Mutating a minibinder against a bacterial cyclophilin-like fold protein

Target sequence: MPDTVRLSIDYQTFEIALYDNATTRAMCAALPQTIAMTRWGGEYYGSFSTRIAVDSDRRSDFQPGEVALWPAGNAFCIFFGPTPVSTGETPRMASPGVAIGKIAGDIEALHEMDDDIVATLSK

Starting binder sequence: SEEFEEEVKKIVKEESKEFMKYIDELREELKKAGFSDDEIEEILDKIIFNFMEKMRLFLRQVKALQ

Co-folded model of the target and the binder:
């Protein structure tokens, strides 16, 4: 399993530093993935084209720059700010999900993107 | 307009907060009724997914009216 994967949106490219769990291994085995994503507050989410195995270690609270699997929607999530269900200033997923990794570097461009985007995950 | 879009986003934010409060209350009611944790999670995941899809479609329809 690679240490990082590439996230491309329009002409922006991000590197994701991966955590190591059953979900990240399953996601990497299914790359490349092209995902239509919708903005929900400080989050983008969109369904993977194939079912991604769900690791047993789940949480609802995330940090800006973290990416995750939302099992309810088989969805890839990108967090960059508080979501409508956040209890404070940090991102919160609508139901418990699996942390995949964290974007390395600056994420400010995510705040300025459209309500609907198309993201590509690749090795 | 930009002002209209901001008002719609405020509405979605408030509806989402109220919805998740309802979800927390429902979780407790299902526990009291004797449902297992697995049954509760399955029920709630379906309800939450459907709410998120309704909000997404609502936002797309509002945007199309502009």
């Amino acid at each position: 399993m690679p240490d990082t994967v590439r996230l491309s949106i329009d002409y922006q490219t991000f590197e994701i530093a991966l955590y190591d769990n059953a979900t990240t291994r399953a996601m990497c085995a299914a790359l490349p993935q092209t995902i239509a994503m919708t903005r929900w507050g400080g989050e983008y989410y969109g369904s993977f084209s194939t079912r991604i195995a769900v690791d047993s270690d789940r949480r609802s609270d995330f940090q800006p720059g973290e990416v995750a699997l939302w099992p309810a929607g088989n969805a890839f999530c990108i967090f960059f700010g508080p979501t409508p269900v956040s209890t404070g200033e940090t991102p919160r997923m609508a139901s418990p999900g699996v942390a995949i990794g964290k974007i390395a570097g600056d994420i400010e461009a995510l705040h300025e993107m459209d309500d609907d985007i198309v993201a590509t995950l690749s090795k | 307009s930009e002002e209209f879009e901001e008002e719609v986003k405020k509405i979605v934010k408030e509806e989402s907060k109220e919805f998740m409060k309802y979800i927390d209350e429902l979780r407790e009611e299902l526990k009291k009724a004797g449902f297992s944790d697995d049954e509760i999670e399955e029920i709630l995941d379906k309800i939450i997914f459907n709410f998120m899809e309704k909000m997404r479609l609502f936002l797309r329809q509002v945007k199309a009216l502009q």

All structures and effects on binding below are a model's predictions, and none was measured.

Trial 1. With Ser16Met, the binder would probably bind much more weakly than the starting design, the first baseline. Ser16, in the binder's first helix, had rested against the target's loop residue Pro84. The mutant could not be placed reliably on the target, perhaps because methionine needed more room than this spot offered.

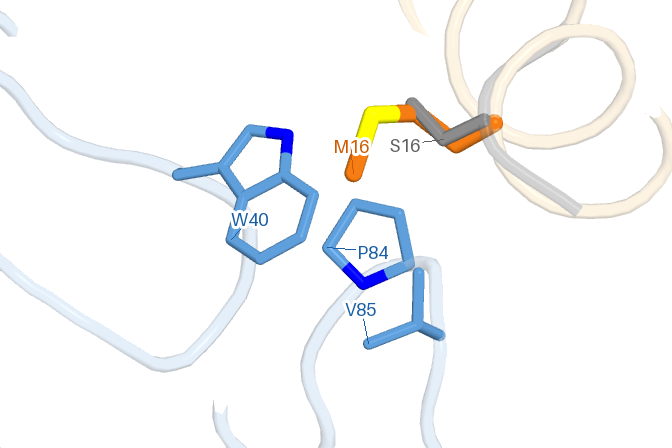
Ser16Met overlaid on the baseline pose near target Trp40, Pro84 and Val85, with the old side chain gray, the new one orange and target residues blue. Only one of the repeated predictions is pictured each time, with dashes for its possible hydrogen bonds; the text goes by what most predictions agree on, which may be fewer bonds.

Trial 2. Relative to the baseline, Ser16Leu seemed to strongly disfavor complex formation in the model. Serine's fit against target Pro84 again gave way to an uncertain binding position. A flexible and a branched hydrophobic side chain had now fared alike, suggesting a limit on size.

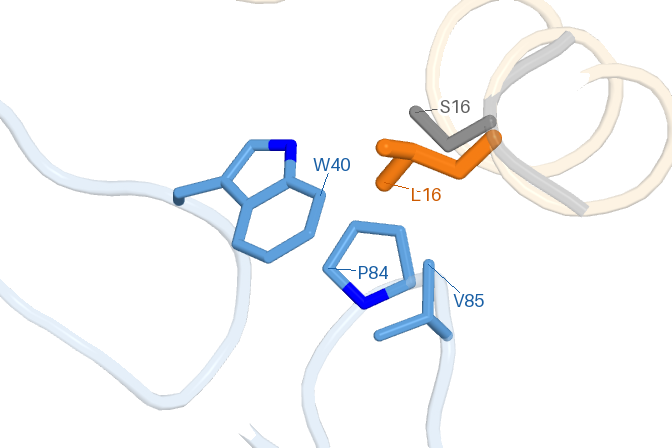
Ser16Leu overlaid on the baseline pose near target Trp40, Pro84 and Val85.

Trial 3. Lys17Arg made the predicted interaction neither stronger nor weaker. Lys17, in the first helix, had only grazed target Pro84, whereas arginine hydrogen-bonded to the backbone of target Ser86. That bond brought no evident benefit, and the mutation was not kept.

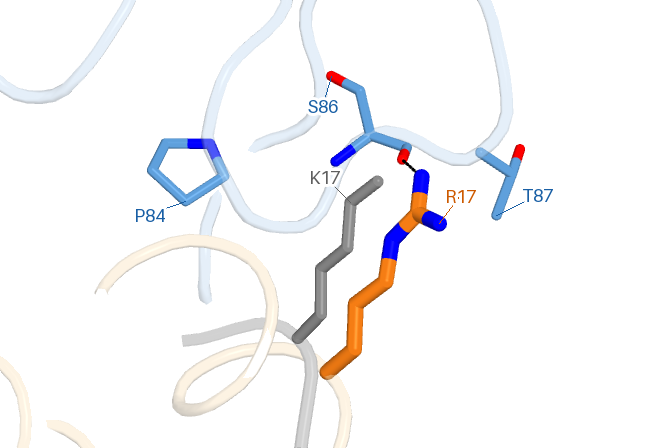
Lys17Arg with target Pro84, Ser86 and Thr87.

Trial 4. Under Ile48Asn, predicted affinity went down. Ile48, in the binder's second helix, had packed against the target's loop residue Ala94, and the mutant had no well-defined placement. Asparagine's polar amide was presumably a poor partner for the alanine methyl group.

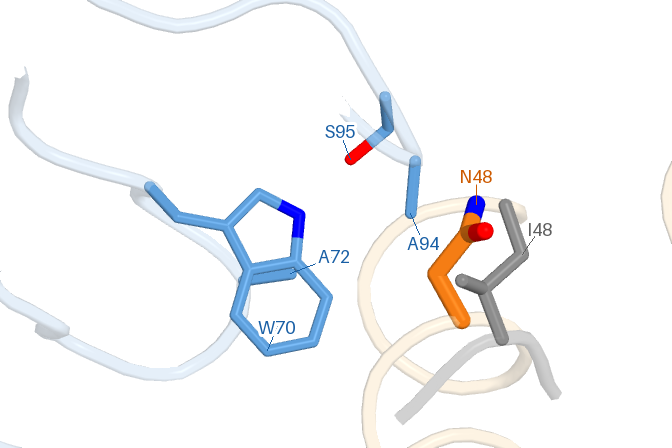
Ile48Asn with target Trp70, Ala72, Ala94 and Ser95.

Trial 5. The complex bearing Arg56Phe was likely looser than the baseline. Arg56, in the second helix, had lain against Thr38 on a target strand. With phenylalanine the model settled on no reliable arrangement, so the loss of either arginine's charge or its flexibility could have been responsible.

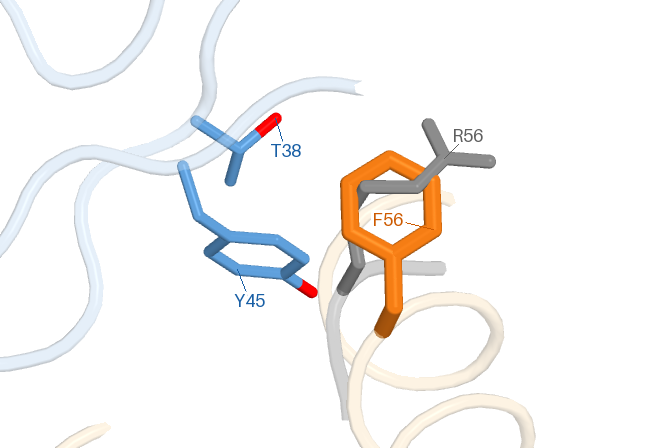
Arg56Phe with target Thr38 and Tyr45.

Trial 6. With Ser16Asp and Lys17Asp together, binding would probably be compromised. Ser16 had packed on target Pro84 and Lys17 had brushed it, but the mutant's contacts were uncertain. Two carboxylates beside a nonpolar proline ring may have been unfavorable, though their effects could not be separated.

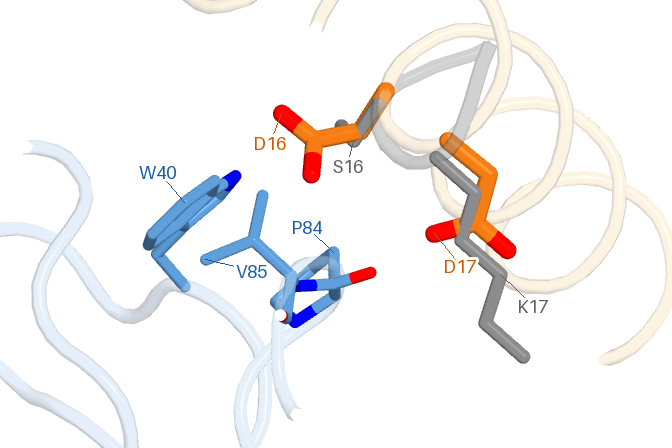
Ser16Asp and Lys17Asp overlaid on the baseline pose near target Trp40, Pro84 and Val85.

Trial 7. Ser16Gln with Phe49Ser appeared to disfavor the modelled complex. Ser16 had met target Pro84, while Phe49, in the second helix, had covered target Trp70, Ala72 and Gly73. No dependable pose emerged. Added bulk at position 16 or removal of the ring at position 49 could each explain the result.

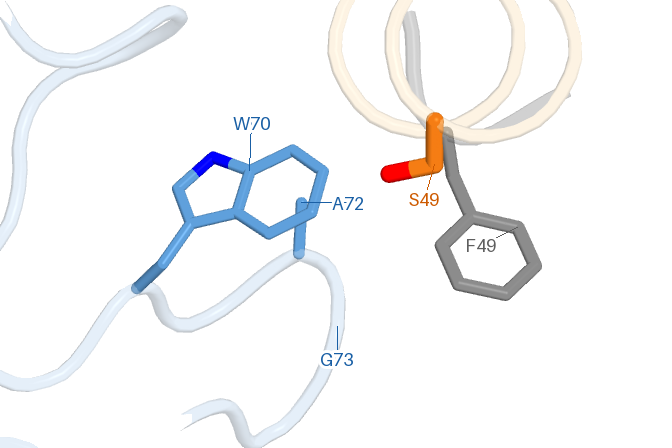
Phe49Ser overlaid on the baseline pose near target Trp70, Ala72 and Gly73.

Trial 8. Relative to the baseline, Lys17Gln made the predicted interaction stronger. Where lysine had scarcely reached target Pro84, glutamine hydrogen-bonded to the backbone of both Pro84 and Ser86. Its neutral amide can donate and accept hydrogen bonds, and may have matched this loop better than arginine, which had bonded only to Ser86. This design became the baseline.

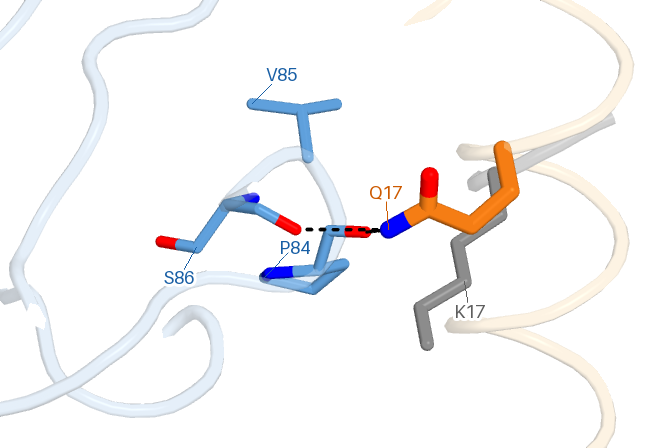
Lys17Gln with target Pro84, Val85 and Ser86.

Trial 9. Under Lys63Glu, computed affinity fell. Lys63, near the end of the second helix, had formed a salt bridge with target Asp115. Glutamate put a negative charge beside both Asp115 and Asp116, probably turning attraction into repulsion. Elsewhere, binder Val12 lost contact with target Pro84, and binder Ile48 with target Ser95.

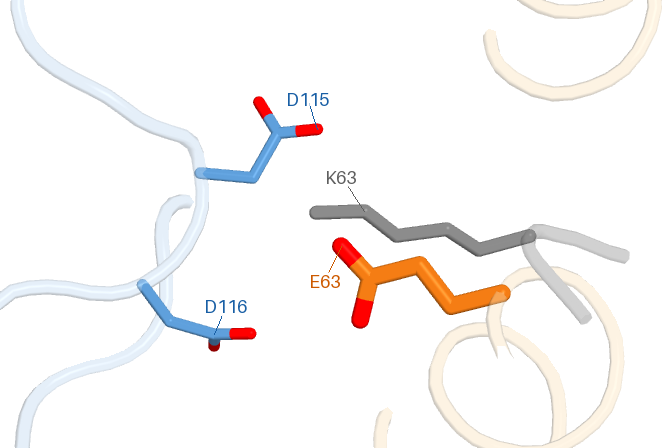
Lys63Glu with target Asp115 and Asp116.

Trial 10. The complex with Arg56Tyr was likely less tight than the baseline. In this baseline, Arg56 made only glancing contact with target Thr38 and Tyr45. Tyrosine packed against Thr38, so the contacts did not explain the decline. As with phenylalanine, an aromatic ring seemed a poor substitute for arginine here.

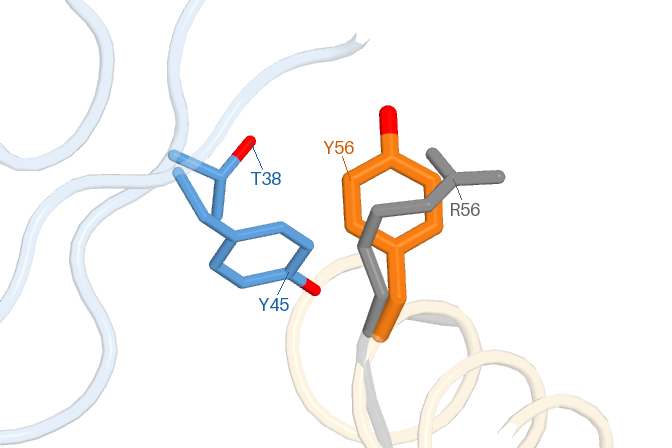
Arg56Tyr with target Thr38 and Tyr45.

Trial 11. With Val12Tyr, binding would probably be severely compromised. Val12, in the first helix, had sat against target Pro84. Tyrosine instead packed on target Trp40 and hydrogen-bonded to it. These new contacts apparently did not make up for losing valine's compact fit, and the large ring may have hindered the helix from seating against the loop.

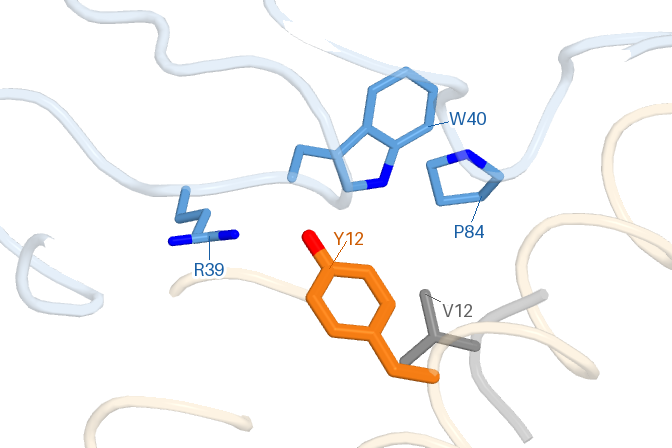
Val12Tyr with target Arg39, Trp40 and Pro84.

Trial 12. Gln17His with Met20Asp seemed to weigh heavily against complex formation in the prediction. Gln17 had bonded to the backbone of target Pro84 and Ser86, and Met20, a helical turn further on, had packed against target Val85. The mutant's position was unresolved. Disrupted hydrogen bonds, a charge beside the nonpolar valine, or both may have contributed.

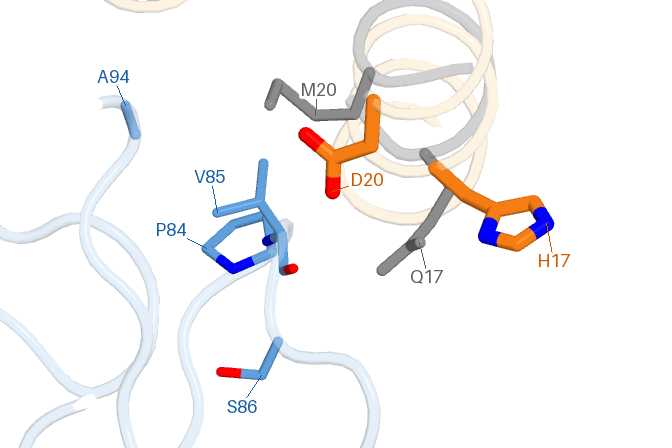
Gln17His and Met20Asp overlaid on the baseline pose near target Pro84, Val85, Ser86 and Ala94.

Trial 13. Phe49Ile made the predicted interaction weaker. Isoleucine retained phenylalanine's contacts with target Trp70 and Ala72 but not with Gly73. Binder Ile48 also traded target Ala94 and Ser95 for Trp70, and binder Met52 lost Ala94. A broad, flat ring probably filled this patch better and kept the neighboring side chains in place.

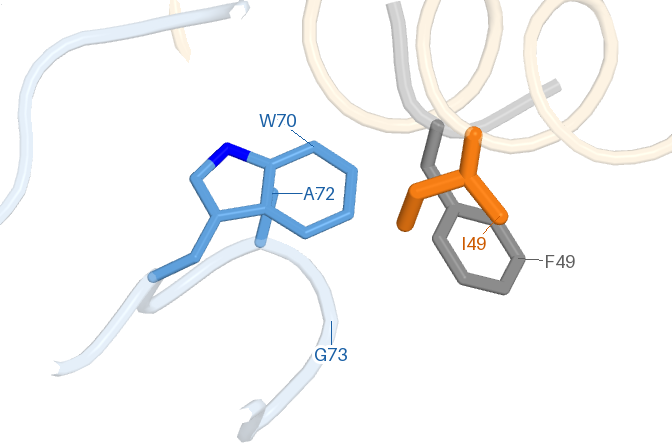
Phe49Ile with target Trp70, Ala72 and Gly73.

Trial 14. Under Glu2Lys and Glu41Gln together, predicted affinity rose sharply. Position 2, at the start of the first helix, had no consistent target contact before or after. In the second helix, Gln41 packed against target Pro96, which glutamate had barely reached. That packing may have helped, as may the binder's reduced negative charge, but neither mutation was tested alone. Both entered the baseline.

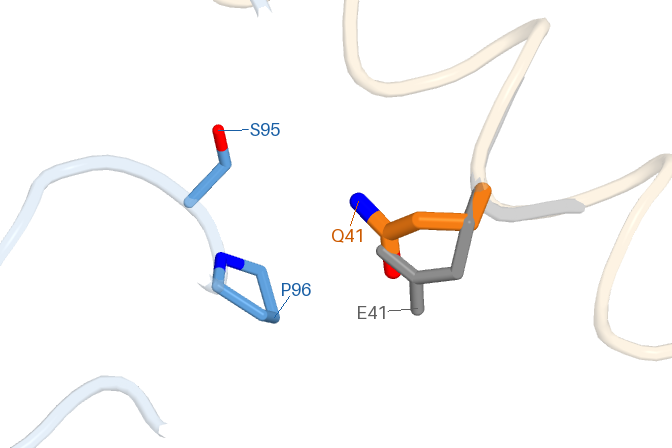
Glu41Gln with target Ser95 and Pro96.

Trial 15. The complex bearing Gln41Phe and Asp45Met was likely far looser than the baseline. Phenylalanine packed on target Arg58 and Pro71 in place of glutamine's partner, Pro96. Binder Asp45 had touched target Ala72 and hydrogen-bonded to Ser95; methionine met Pro71 and Ala72 but lost that bond. Binder Lys63 also lost a salt bridge with target Asp116. Hydrophobic packing seemed not to compensate for the polar interactions, although neither mutation could be singled out.

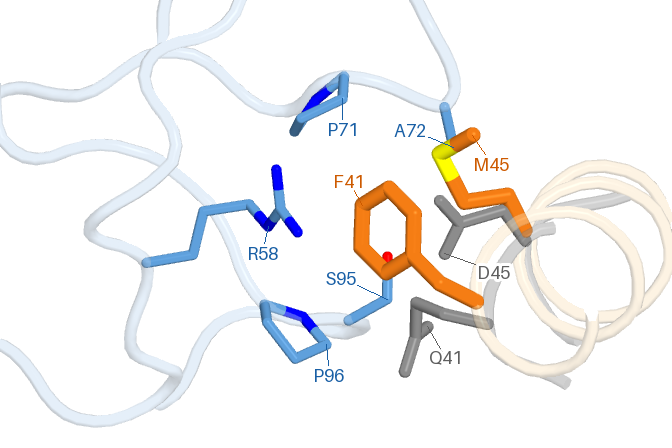
Gln41Phe and Asp45Met with target Arg58, Pro71, Ala72, Ser95 and Pro96.

Trial 16. With Phe49Tyr, binding would probably be about unchanged. Tyrosine covered target Trp70, Ala72 and Gly73 just as phenylalanine had. The ring appeared to be what mattered, with the hydroxyl merely tolerated. The baseline kept Phe49.

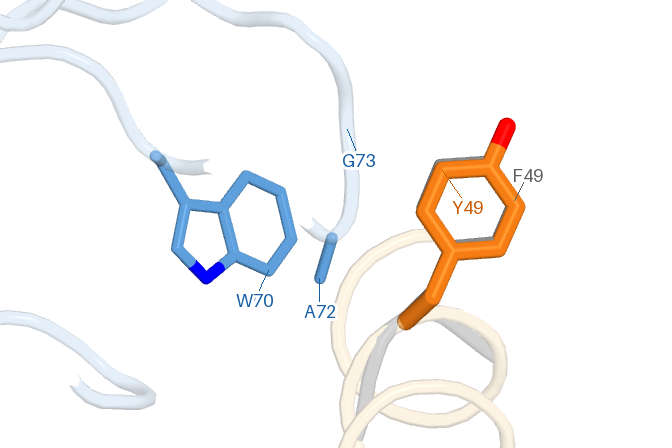
Phe49Tyr with target Trp70, Ala72 and Gly73.

Trial 17. Relative to the baseline, Ile48Thr seemed to favor the modelled complex. Threonine preserved isoleucine's packing against target Ala94 and Ser95. Binder Gln41 moved from target Pro96 to Arg58, and binder Asp45 gained a salt bridge with Arg58, while binder Lys63 lost its bridge to target Asp116. Unlike asparagine, threonine retains isoleucine's branched shape and a methyl group, and its smaller size may have let the helix settle toward Arg58. The mutation was kept.

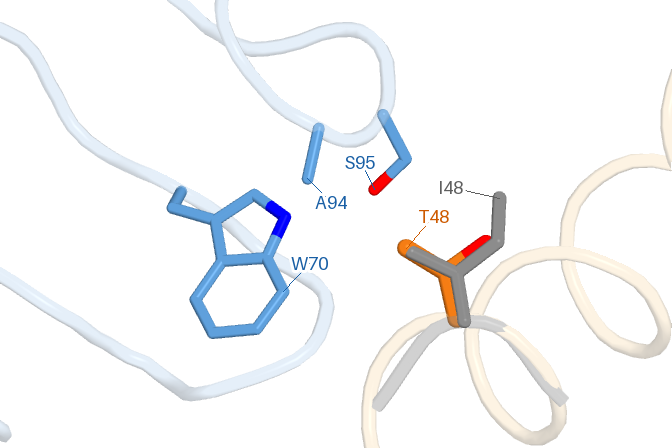
Ile48Thr with target Trp70, Ala94 and Ser95.

The best design overall carried Glu2Lys, Lys17Gln, Glu41Gln and Ile48Thr. Its interface was modelled with confidence, and it was predicted to bind much better than the starting design.

Final binder sequence: SKEFEEEVKKIVKEESQEFMKYIDELREELKKAGFSDDEIQEILDKITFNFMEKMRLFLRQVKALQ

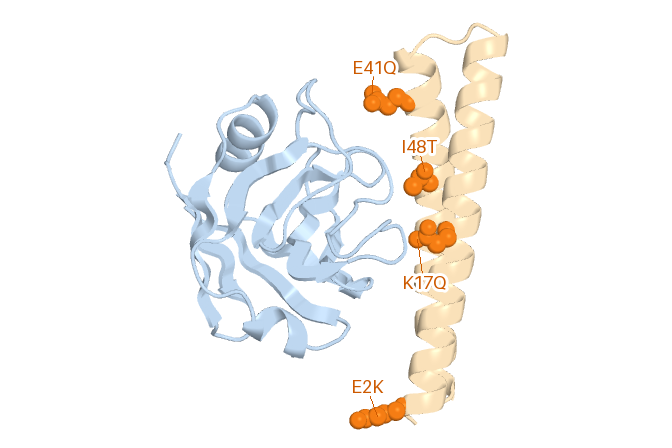
The final complex, with the target pale blue, the binder pale orange and the side chains that differ from the start as orange spheres.

On the binder's first helix, the predictions favored a close fit to the target loop from Pro84 to Ser86. Compact Val12 and Ser16 lay against Pro84, Gln17 offered an amide to the loop backbone, and hydrophobic Met20 covered Val85.

On the second helix, they favored an aromatic ring at position 49 over target Trp70, Ala72 and Gly73, and a small branched threonine at 48 against target Ala94 and Ser95. Binder Met52, never mutated, packed on target Trp40, Tyr45, Trp70 and Ala94. Polar residues flanked this core: binder Gln41 and Asp45 met target Arg58, Asp45 also bonded to target Ser95, binder Arg56 lay on target Thr38, and binder Lys63 paired with target Asp115.

The predictions argued against bulky side chains at binder positions 12 and 16, asparagine at 48, loss of the ring at 49, aromatics at 56, a negative charge at 63, and hydrophobic replacements at 41 and 45 together.